A binder at this site on the bacterial 30S ribosomal protein S23 has to match a largely helical surface on which acidic, basic and hydrophobic side chains lie close together. Covering the nonpolar parts means taking water away from nearby charged groups, which then need suitable partners. The binder here is a nanobody (VHH).

Target sequence: MKTYKELDAWQFSMFLAKKIYEITKSFPTYEQYGLSLQMQRAAVSVPSNIAEGSGRNHKKEFVQFLYHSRGSLLELETQVELSKMLDYLDEENYLEVSSLIKRTHRIINGLIFSLKNSPTTNNQQRTTAEE

Starting nanobody: DVQLVESGGGLVQPGGSLRLSCAASGFTDNKYPMGWFRQAPGKEREFIGAIFLSIGLTYYADSEQGRFTISRDNSKNTLYLQMNSLRPEDTAVYYCAKEGGDGVYITSEKWYDYWGQGTLVTVSS

The two are predicted to dock like this:
């Protein structure tokens, strides 16, 4: 069985989460339990849901967890936009994080598409009869 | 016109080392992952390791046991595979490959759109 660490979506979302922790350290200290924490939680939720979904036995369950990951990513995007409006993010960090969010969103959508369009009836022949 | 060209293969004694190169040309975006695969005679092509170029992270197959290292030279647009402690079972044609943007699993060859022609590595006493 392939591990979730092989997924492009997990790797990019983990990197995004790390970046969010780095940039929120420079937010005002009164945000420590406010916007900073909310952003960190949303960011961690993205790879966490990918990993949990990948451990399910059925593609439909996996897709449902990917919808949750995508929702958390959109929540994070909203918080990044708010952080920019509040002047917590400089232009360079804002552009970098926004690009990572956009890239991660596209990758998650690609994974969802792949799971919905995967043939299930031919899987046995691929594993026993090669191709 | 995009192209991947492997080089550096050859004959090496067991326990030896070899560094393979993969020169990439014609790509307008160098952000998508690249990987190394190999195919021994009579066997299916197997994943060795890959690099997520845009974020600089590497992932290796468990079977390599830490003997192989992937690195890159962005100025030359070149990917490297350093192979140490080589064994006769490492004899194979080694391929580099690149995802085209729709990749899902870094370890599955079906998600790599671009492939080199391969370079032969022979490990024998």
């Amino acid at each position: 069985m392939k591990t979730y660490k092989e997924l492009d979506a997990w790797q990019f979302s983990m990197f995004l989460a790390k970046k969010i922790y780095e940039i929120t350290k420079s937010f005002p200290t009164y945000e420590q339990y406010g916007l900073s924490l909310q952003m960190q939680r949303a960011a961690v939720s993205v790879p966490s849901n990918i990993a949990e979904g990948s451990g399910r036995n059925h593609k439909k369950e996996f897709v449902q967890f990917l919808y949750h990951s995508r929702g958390s990513l959109l929540e994070l995007e909203t918080q990044v936009e708010l952080s920019k409006m509040l002047d917590y993010l400089d232009e360079e960090n804002y552009l970098e994080v926004s690009s990572l969010i956009k890239r991660t969103h596209r990758i998650i959508n690609g994974l969802i598409f792949s799971l919905k369009n995967s043939p299930t009836t031919n899987n046995q022949q691929r594993t026993t009869a090669e191709e | 016109d995009v192209q991947l060209v492997e080089s550096g293969g050859g004959l090496v004694q067991p326990g030896g080392s070899l560094r393979l190169s993969c020169a990439a040309s014609g790509f307008t975006d160098n952000k998508y992952p690249m990987g190394w695969f190999r195919q021994a005679p009579g066997k299916e092509r197997e994943f060795i390791g890959a690099i997520f170029l845009s974020i600089g992270l590497t992932y290796y197959a468990d079977s390599e046991q830490g003997r192989f290292t992937i690195s890159r030279d962005n100025s030359k647009n070149t990917l490297y595979l350093q192979m140490n402690s080589l064994r006769p079972e490492d004899t194979a044609v080694y391929y580099c490959a690149k995802e085209g943007g729709d990749g899902v699993y870094i370890t599955s060859e079906k998600w790599y759109d671009y492939w080199g022609q391969g370079t032969l590595v022979t490990v024998s006493s």

Both chains are numbered sequentially, without an antibody numbering scheme. Every gain, loss or neutral effect described here is a computed estimate rather than a measurement, as is every structure.

In the starting model, CDR1 rests against target R103, while CDR2 covers target K5, E6, D8, Q11, F12 and F15. CDR3 pairs its backbone with that of target E6 and D8 and also reaches target K2, L7, L111 and S114. Each mutant is made from the parent sequence, meaning the best design up to that point, and is compared with it.

Y105N+I106N, in CDR3, is predicted to impair binding. In the parent sequence, Y105 lies against target K2 and L7, and I106 touches target E6 and forms a main-chain hydrogen bond with it. The mutant cannot be placed reliably on the target. Two asparagines probably offer too little nonpolar surface, although the effects of the replacements cannot be separated.

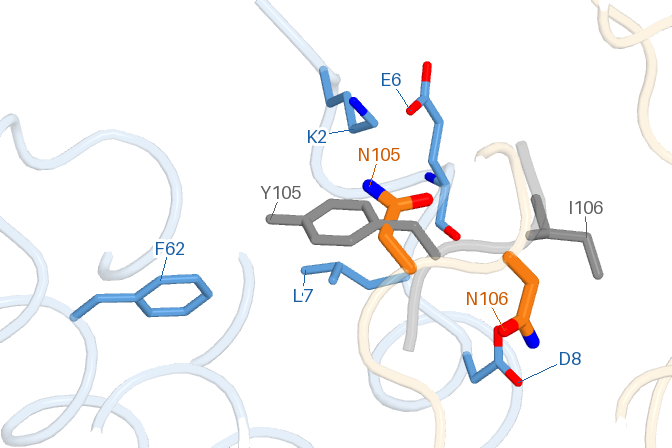
Y105N+I106N laid onto the parent pose, with old side chains in gray, new ones in orange, and target K2, E6, L7, D8 and F62 in blue. Only one of the repeated predictions is pictured each time, with dashes for its possible hydrogen bonds; the text goes by what most predictions agree on, which may be fewer bonds.

With Y32H in CDR1, predicted binding is essentially unchanged. Histidine keeps the tyrosine's contact with target R103 and adds a hydrogen bond to it. Elsewhere, binder F52 reaches target F12, and binder I106 gains a backbone hydrogen bond to target D8. These additions bring no clear benefit, so either ring seems adequate here, and Y32 stays.

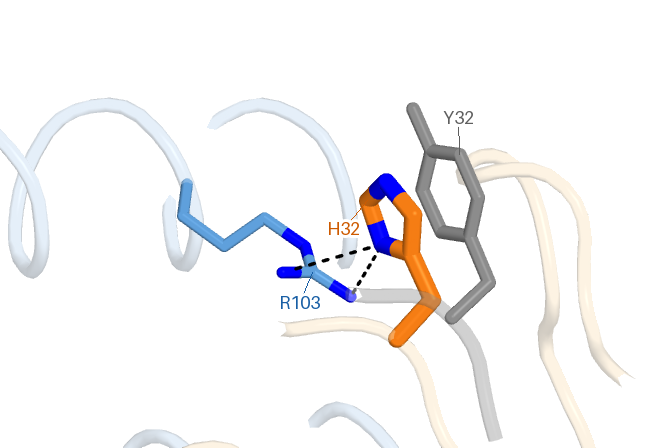
Y32H beside target R103.

F52Y, in CDR2, is expected to enhance affinity. The phenylalanine sits against target D8 and Q11. Tyrosine keeps both contacts, hydrogen-bonds to D8 and also touches target F12. Binder L57 now meets target Q11 and binder Y105 meets target E6, while binder Y59 loses target K5. The likely advantage is a hydroxyl that gives the aspartate a partner without sacrificing ring packing. F52Y joins the parent sequence.

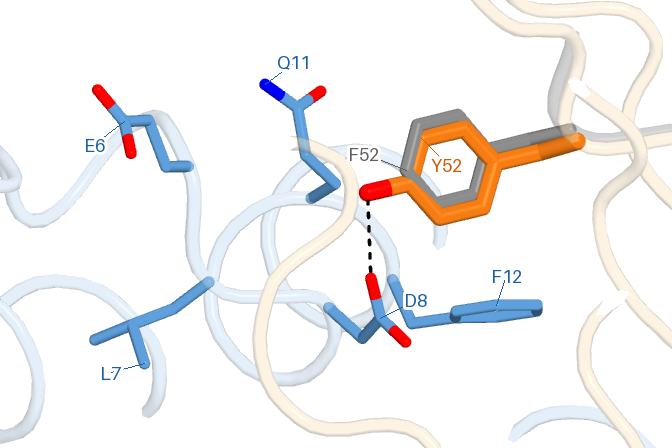
F52Y with target E6, L7, D8, Q11 and F12.

Y52T, at the same position, reduces predicted binding. Threonine hydrogen-bonds to target Q11 but gives up the bond to target D8 and all of the ring's packing. The nanobody also settles differently: its P33 and Y59 gain contacts, while its I55, Y105 and W111 lose target F12, K2 and S114, respectively. A short side chain apparently cannot seat CDR2 as the ring does, and Y52 is kept.

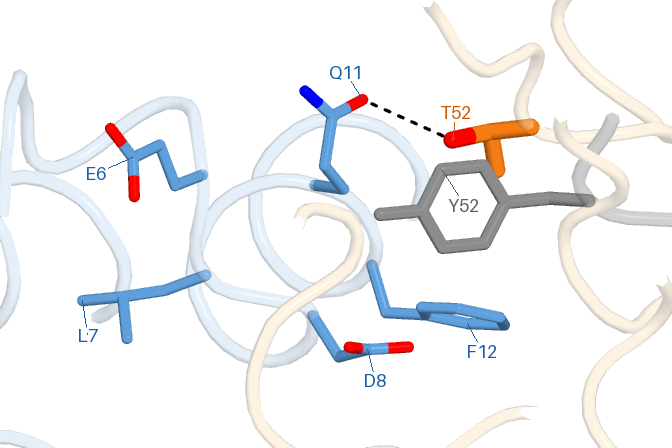
Y52T with target E6, L7, D8, Q11 and F12.

Y59N, in CDR2, is predicted to be highly damaging. In this parent sequence the tyrosine only grazes target T3, K5, E6 and Q11, yet with asparagine the complex has no dependable modelled arrangement. Such light contacts do not explain so large a loss. The replacement is not carried forward.

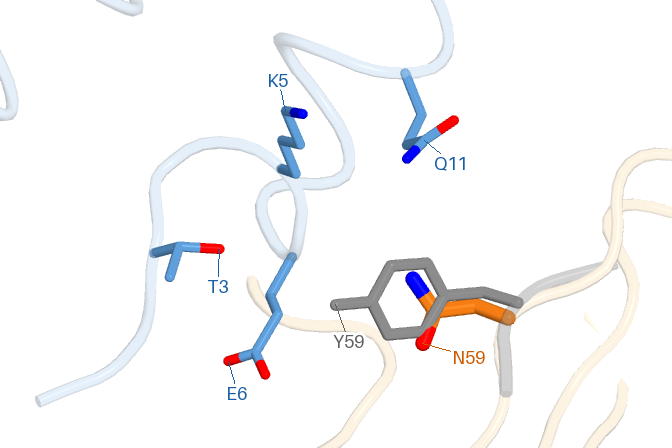
Y59N near target T3, K5, E6 and Q11.

P33A+T107S, spanning CDR1 and CDR3, is predicted to improve binding. Neither proline nor alanine at binder position 33 touches the target consistently, and S107 reproduces the threonine's hydrogen bond and packing with target E6. The contacts therefore leave the gain unexplained. A change in loop flexibility is possible, but neither replacement can be credited alone. Both enter the parent sequence.

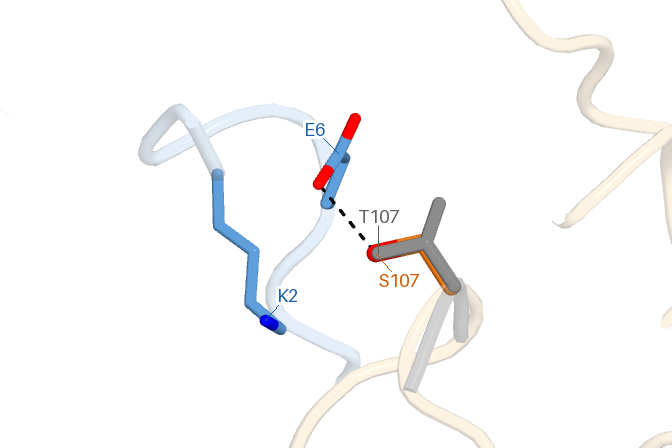
The T107S replacement beside target K2 and E6.

Predicted binding is greatly reduced by L57T in CDR2. The leucine leans on target Q11, whereas the threonine mutant has no well-defined position on the target. Threonine is shorter, more polar and branched closer to the backbone, so it may lack the reach and nonpolar surface needed along this helix. L57 remains.

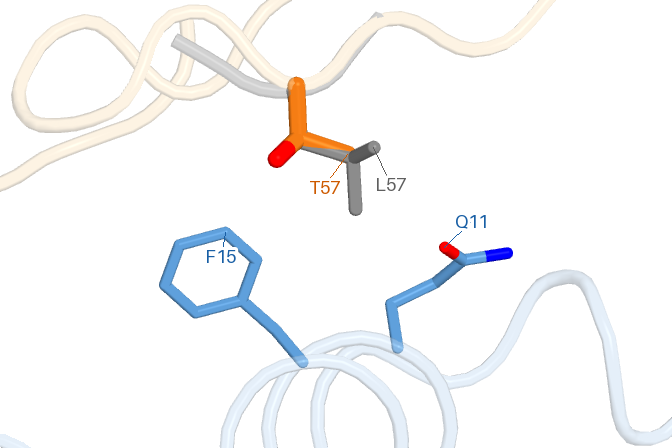
L57T laid onto the parent pose, with target Q11 and F15.

Y105R, in CDR3, is expected to reduce affinity sharply. The tyrosine lies across target K2, E6 and L7, and no reliable complex emerges with arginine. Although arginine could in principle pair with the glutamate, it removes the ring and brings positive charge toward the lysine. Together with the earlier asparagine-containing mutant, this suggests that aromatic packing suits the position, and Y105 is retained.

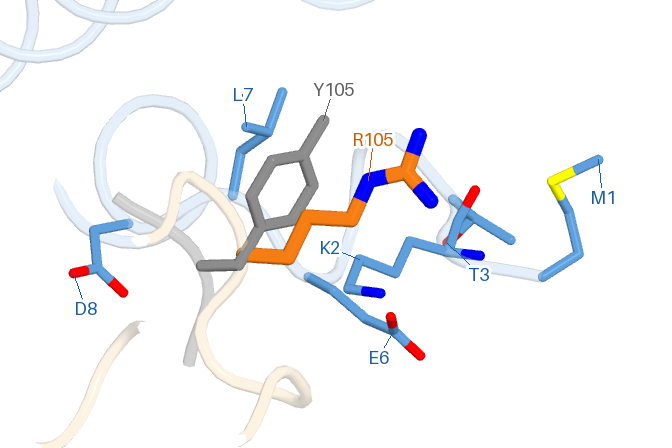
Y105R overlaid on the parent pose, among target residues including K2, E6 and L7.

The neighboring replacement V104E is predicted to impair binding severely. The valine rests on target L111 while its backbone hydrogen-bonds to the backbone of target D8. The mutant's placement is too uncertain to assign contacts. A carboxylate would plausibly be costly both against the leucine and close to the aspartate, and the parent sequence keeps V104.

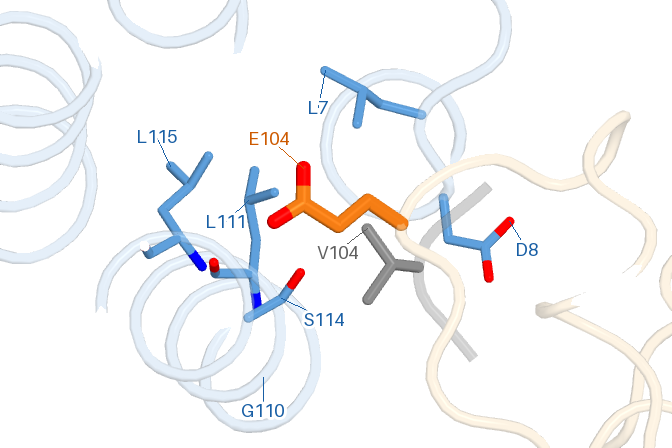
V104E laid onto the parent pose, with target residues including L7, D8, L111 and S114.

For S54P, in CDR2, predicted binding is much reduced. The serine makes only glancing contact with target F12 and R103, which does not account for the mutant's lack of a reliable binding geometry. Proline removes a backbone NH and restricts the chain, so a distorted loop is a reasonable guess. S54 stays.

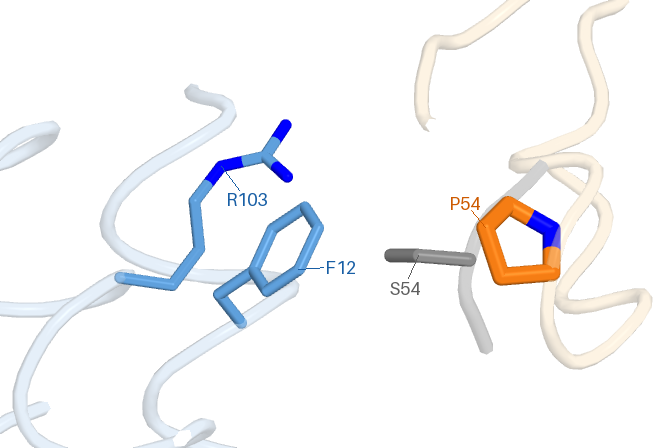
S54P overlaid on the parent pose, near target F12 and R103.

Y59R+V104F, in CDR2 and CDR3, is predicted to be strongly damaging. In the parent sequence, Y59 now lies against target K5 and E6, and V104 has its L111 contact and backbone bond to D8 on the target. The mutant cannot be positioned with confidence. Phenylalanine may crowd the backbone pairing, and arginine may be repelled by target K5, but either replacement or both could be responsible. Neither is kept.

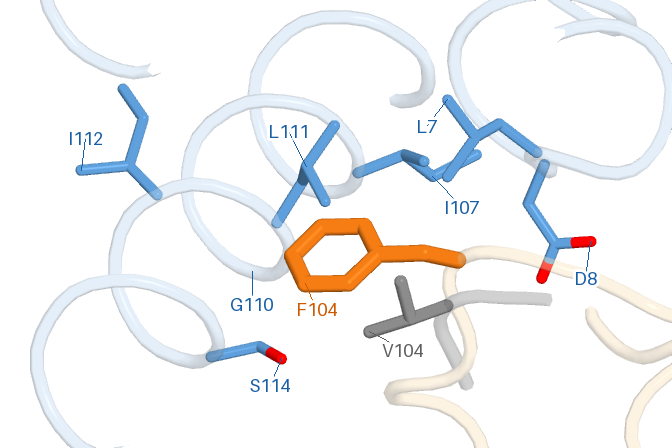
The V104F replacement laid onto the parent pose, with target residues including L7, D8, I107 and L111.

With S107K in CDR3, a large drop in affinity is expected. The serine touches target E6 and hydrogen-bonds to it, as threonine does in the starting design. Lysine might seem a natural partner for glutamate, but it yields no trustworthy model of the complex. The position probably suits a small hydroxyl side chain better than a long cation, especially with target K2 nearby. S107 is retained.

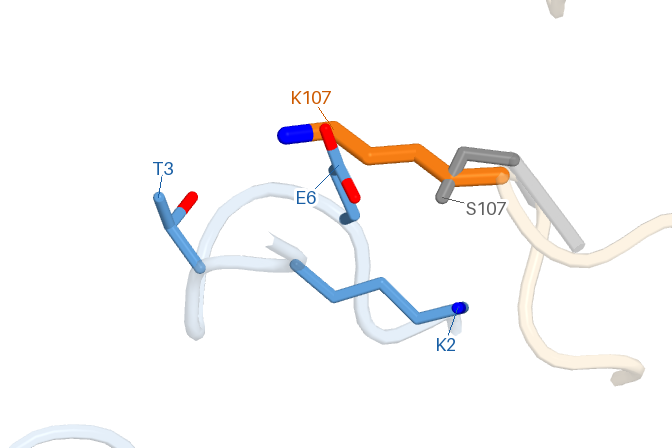
S107K overlaid on the parent pose, with target K2, T3 and E6.

E99R, in CDR3, is predicted to improve binding greatly. The glutamate holds a negative charge close to target D8, and arginine forms a salt bridge with that same residue. Turning repulsion into attraction is the most likely source of the gain. In addition, binder D102 acquires a salt bridge with target R103 and a contact with target I107. Binder L57 trades target Q11 for F15, and binder S107 loses its packing against target E6. E99R becomes part of the parent sequence.

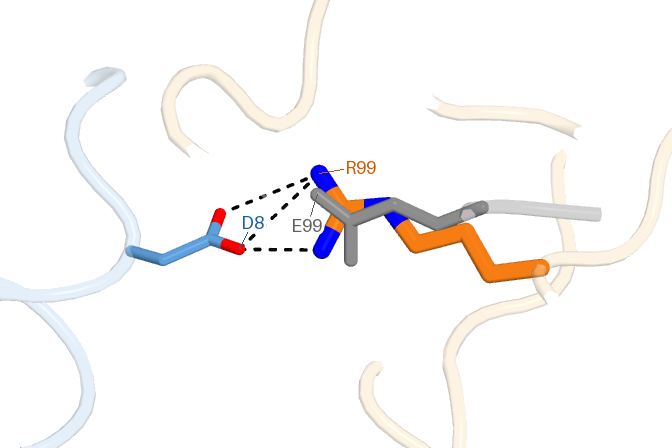
E99R beside target D8.

D102Q, also in CDR3, leaves predicted binding about the same. Glutamine keeps the contact with target I107 and exchanges the salt bridge to target R103 for a hydrogen bond to the backbone of target R106. Among other adjustments, binder G103 loses its backbone bond to target D8 and binder V104 loses target L111, while binder S107 regains packing against target E6. The salt bridge appears to be replaceable, but with no net gain D102 stays.

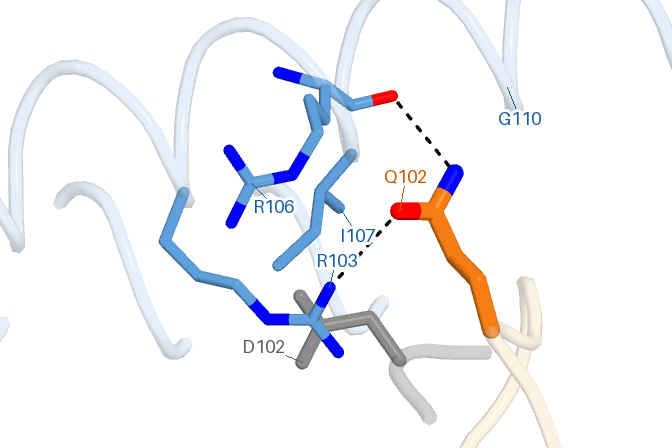
D102Q with target R103, R106, I107 and G110.

K31Y, in CDR1, is predicted to be tolerated, with no clear gain or loss. The lysine touches target R103 and bonds to it through the backbone, but carries a like charge near target R106. Tyrosine removes that charge while still touching and hydrogen-bonding to R103, and binder D102 gains a salt bridge with target R106. Losses elsewhere, including binder Y32 against target R103, may offset this. The parent sequence keeps K31.

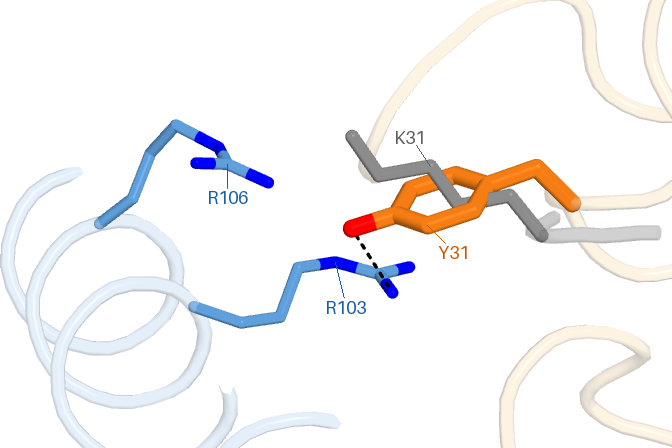
K31Y beside target R103 and R106.

When Y59N is made in the parent sequence that now also carries P33A+E99R+T107S, predicted binding is effectively unchanged. The ring's packing against target K5 and E6 gives way to a hydrogen bond from asparagine to the K5 backbone. Binder K31 loses its packing against target R103, and binder I106 loses a backbone bond to target D8. The same replacement is predicted to be highly damaging in the earlier background, so its effect depends on context. The R99 salt bridge may make the interface more forgiving, though no mutant isolates that. Y59 is retained.

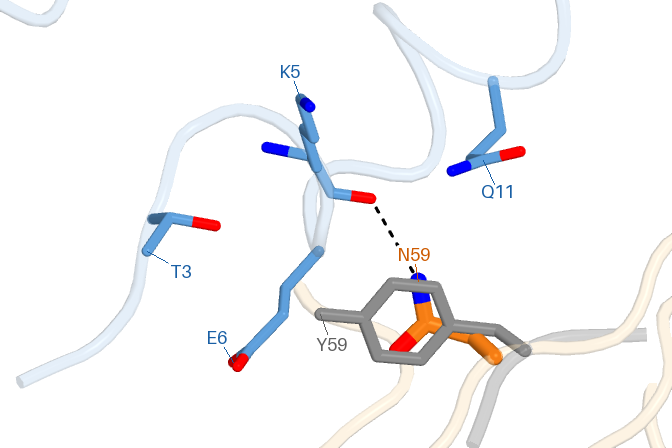
Y59N with target T3, K5, E6 and Q11.

The best design overall is P33A+F52Y+E99R+T107S. Its predicted binding is greatly improved over the start, and its interface is modelled with confidence.

Final nanobody: DVQLVESGGGLVQPGGSLRLSCAASGFTDNKYAMGWFRQAPGKEREFIGAIYLSIGLTYYADSEQGRFTISRDNSKNTLYLQMNSLRPEDTAVYYCAKRGGDGVYISSEKWYDYWGQGTLVTVSS

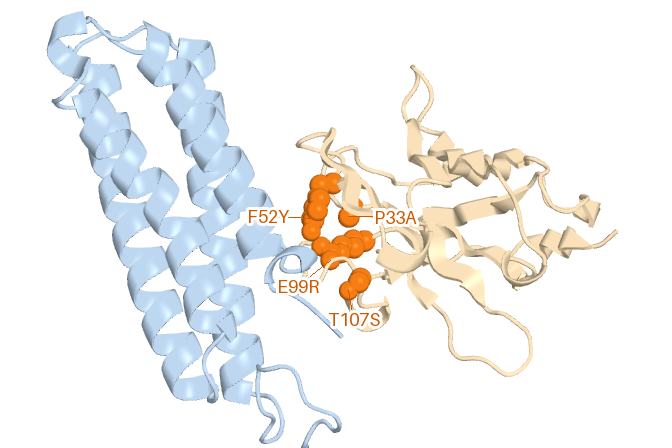
The whole final complex, with the target in pale blue, the nanobody in pale orange, and the side chains of P33A+F52Y+E99R+T107S as orange spheres.

The predictions favor, above all, a binder that complements target D8. Arginine at binder position 99 supplies the opposite charge, and tyrosine at 52 supplies a hydrogen bond while its ring covers target Q11 and F12. They also favor a CDR3 that pairs its backbone with target E6 and D8, with a compact nonpolar residue at 104 against target L111, an aromatic ring at 105, isoleucine kept at 106 and a small hydroxyl side chain at 107. Serine there is favored together with alanine at 33. In CDR2, nonpolar I55 and L57 cover the target's F12 and F15 patch, although I55 is untested.

Binder positions 31, 32 and 102, which face target R103, each accept another side chain capable of hydrogen bonding, whereas position 59 accepts asparagine only in the later background. The predictions argue against acidic residues at binder positions 99 and 104, long cations at 105 and 107, threonine at 52 or 57, and proline at 54.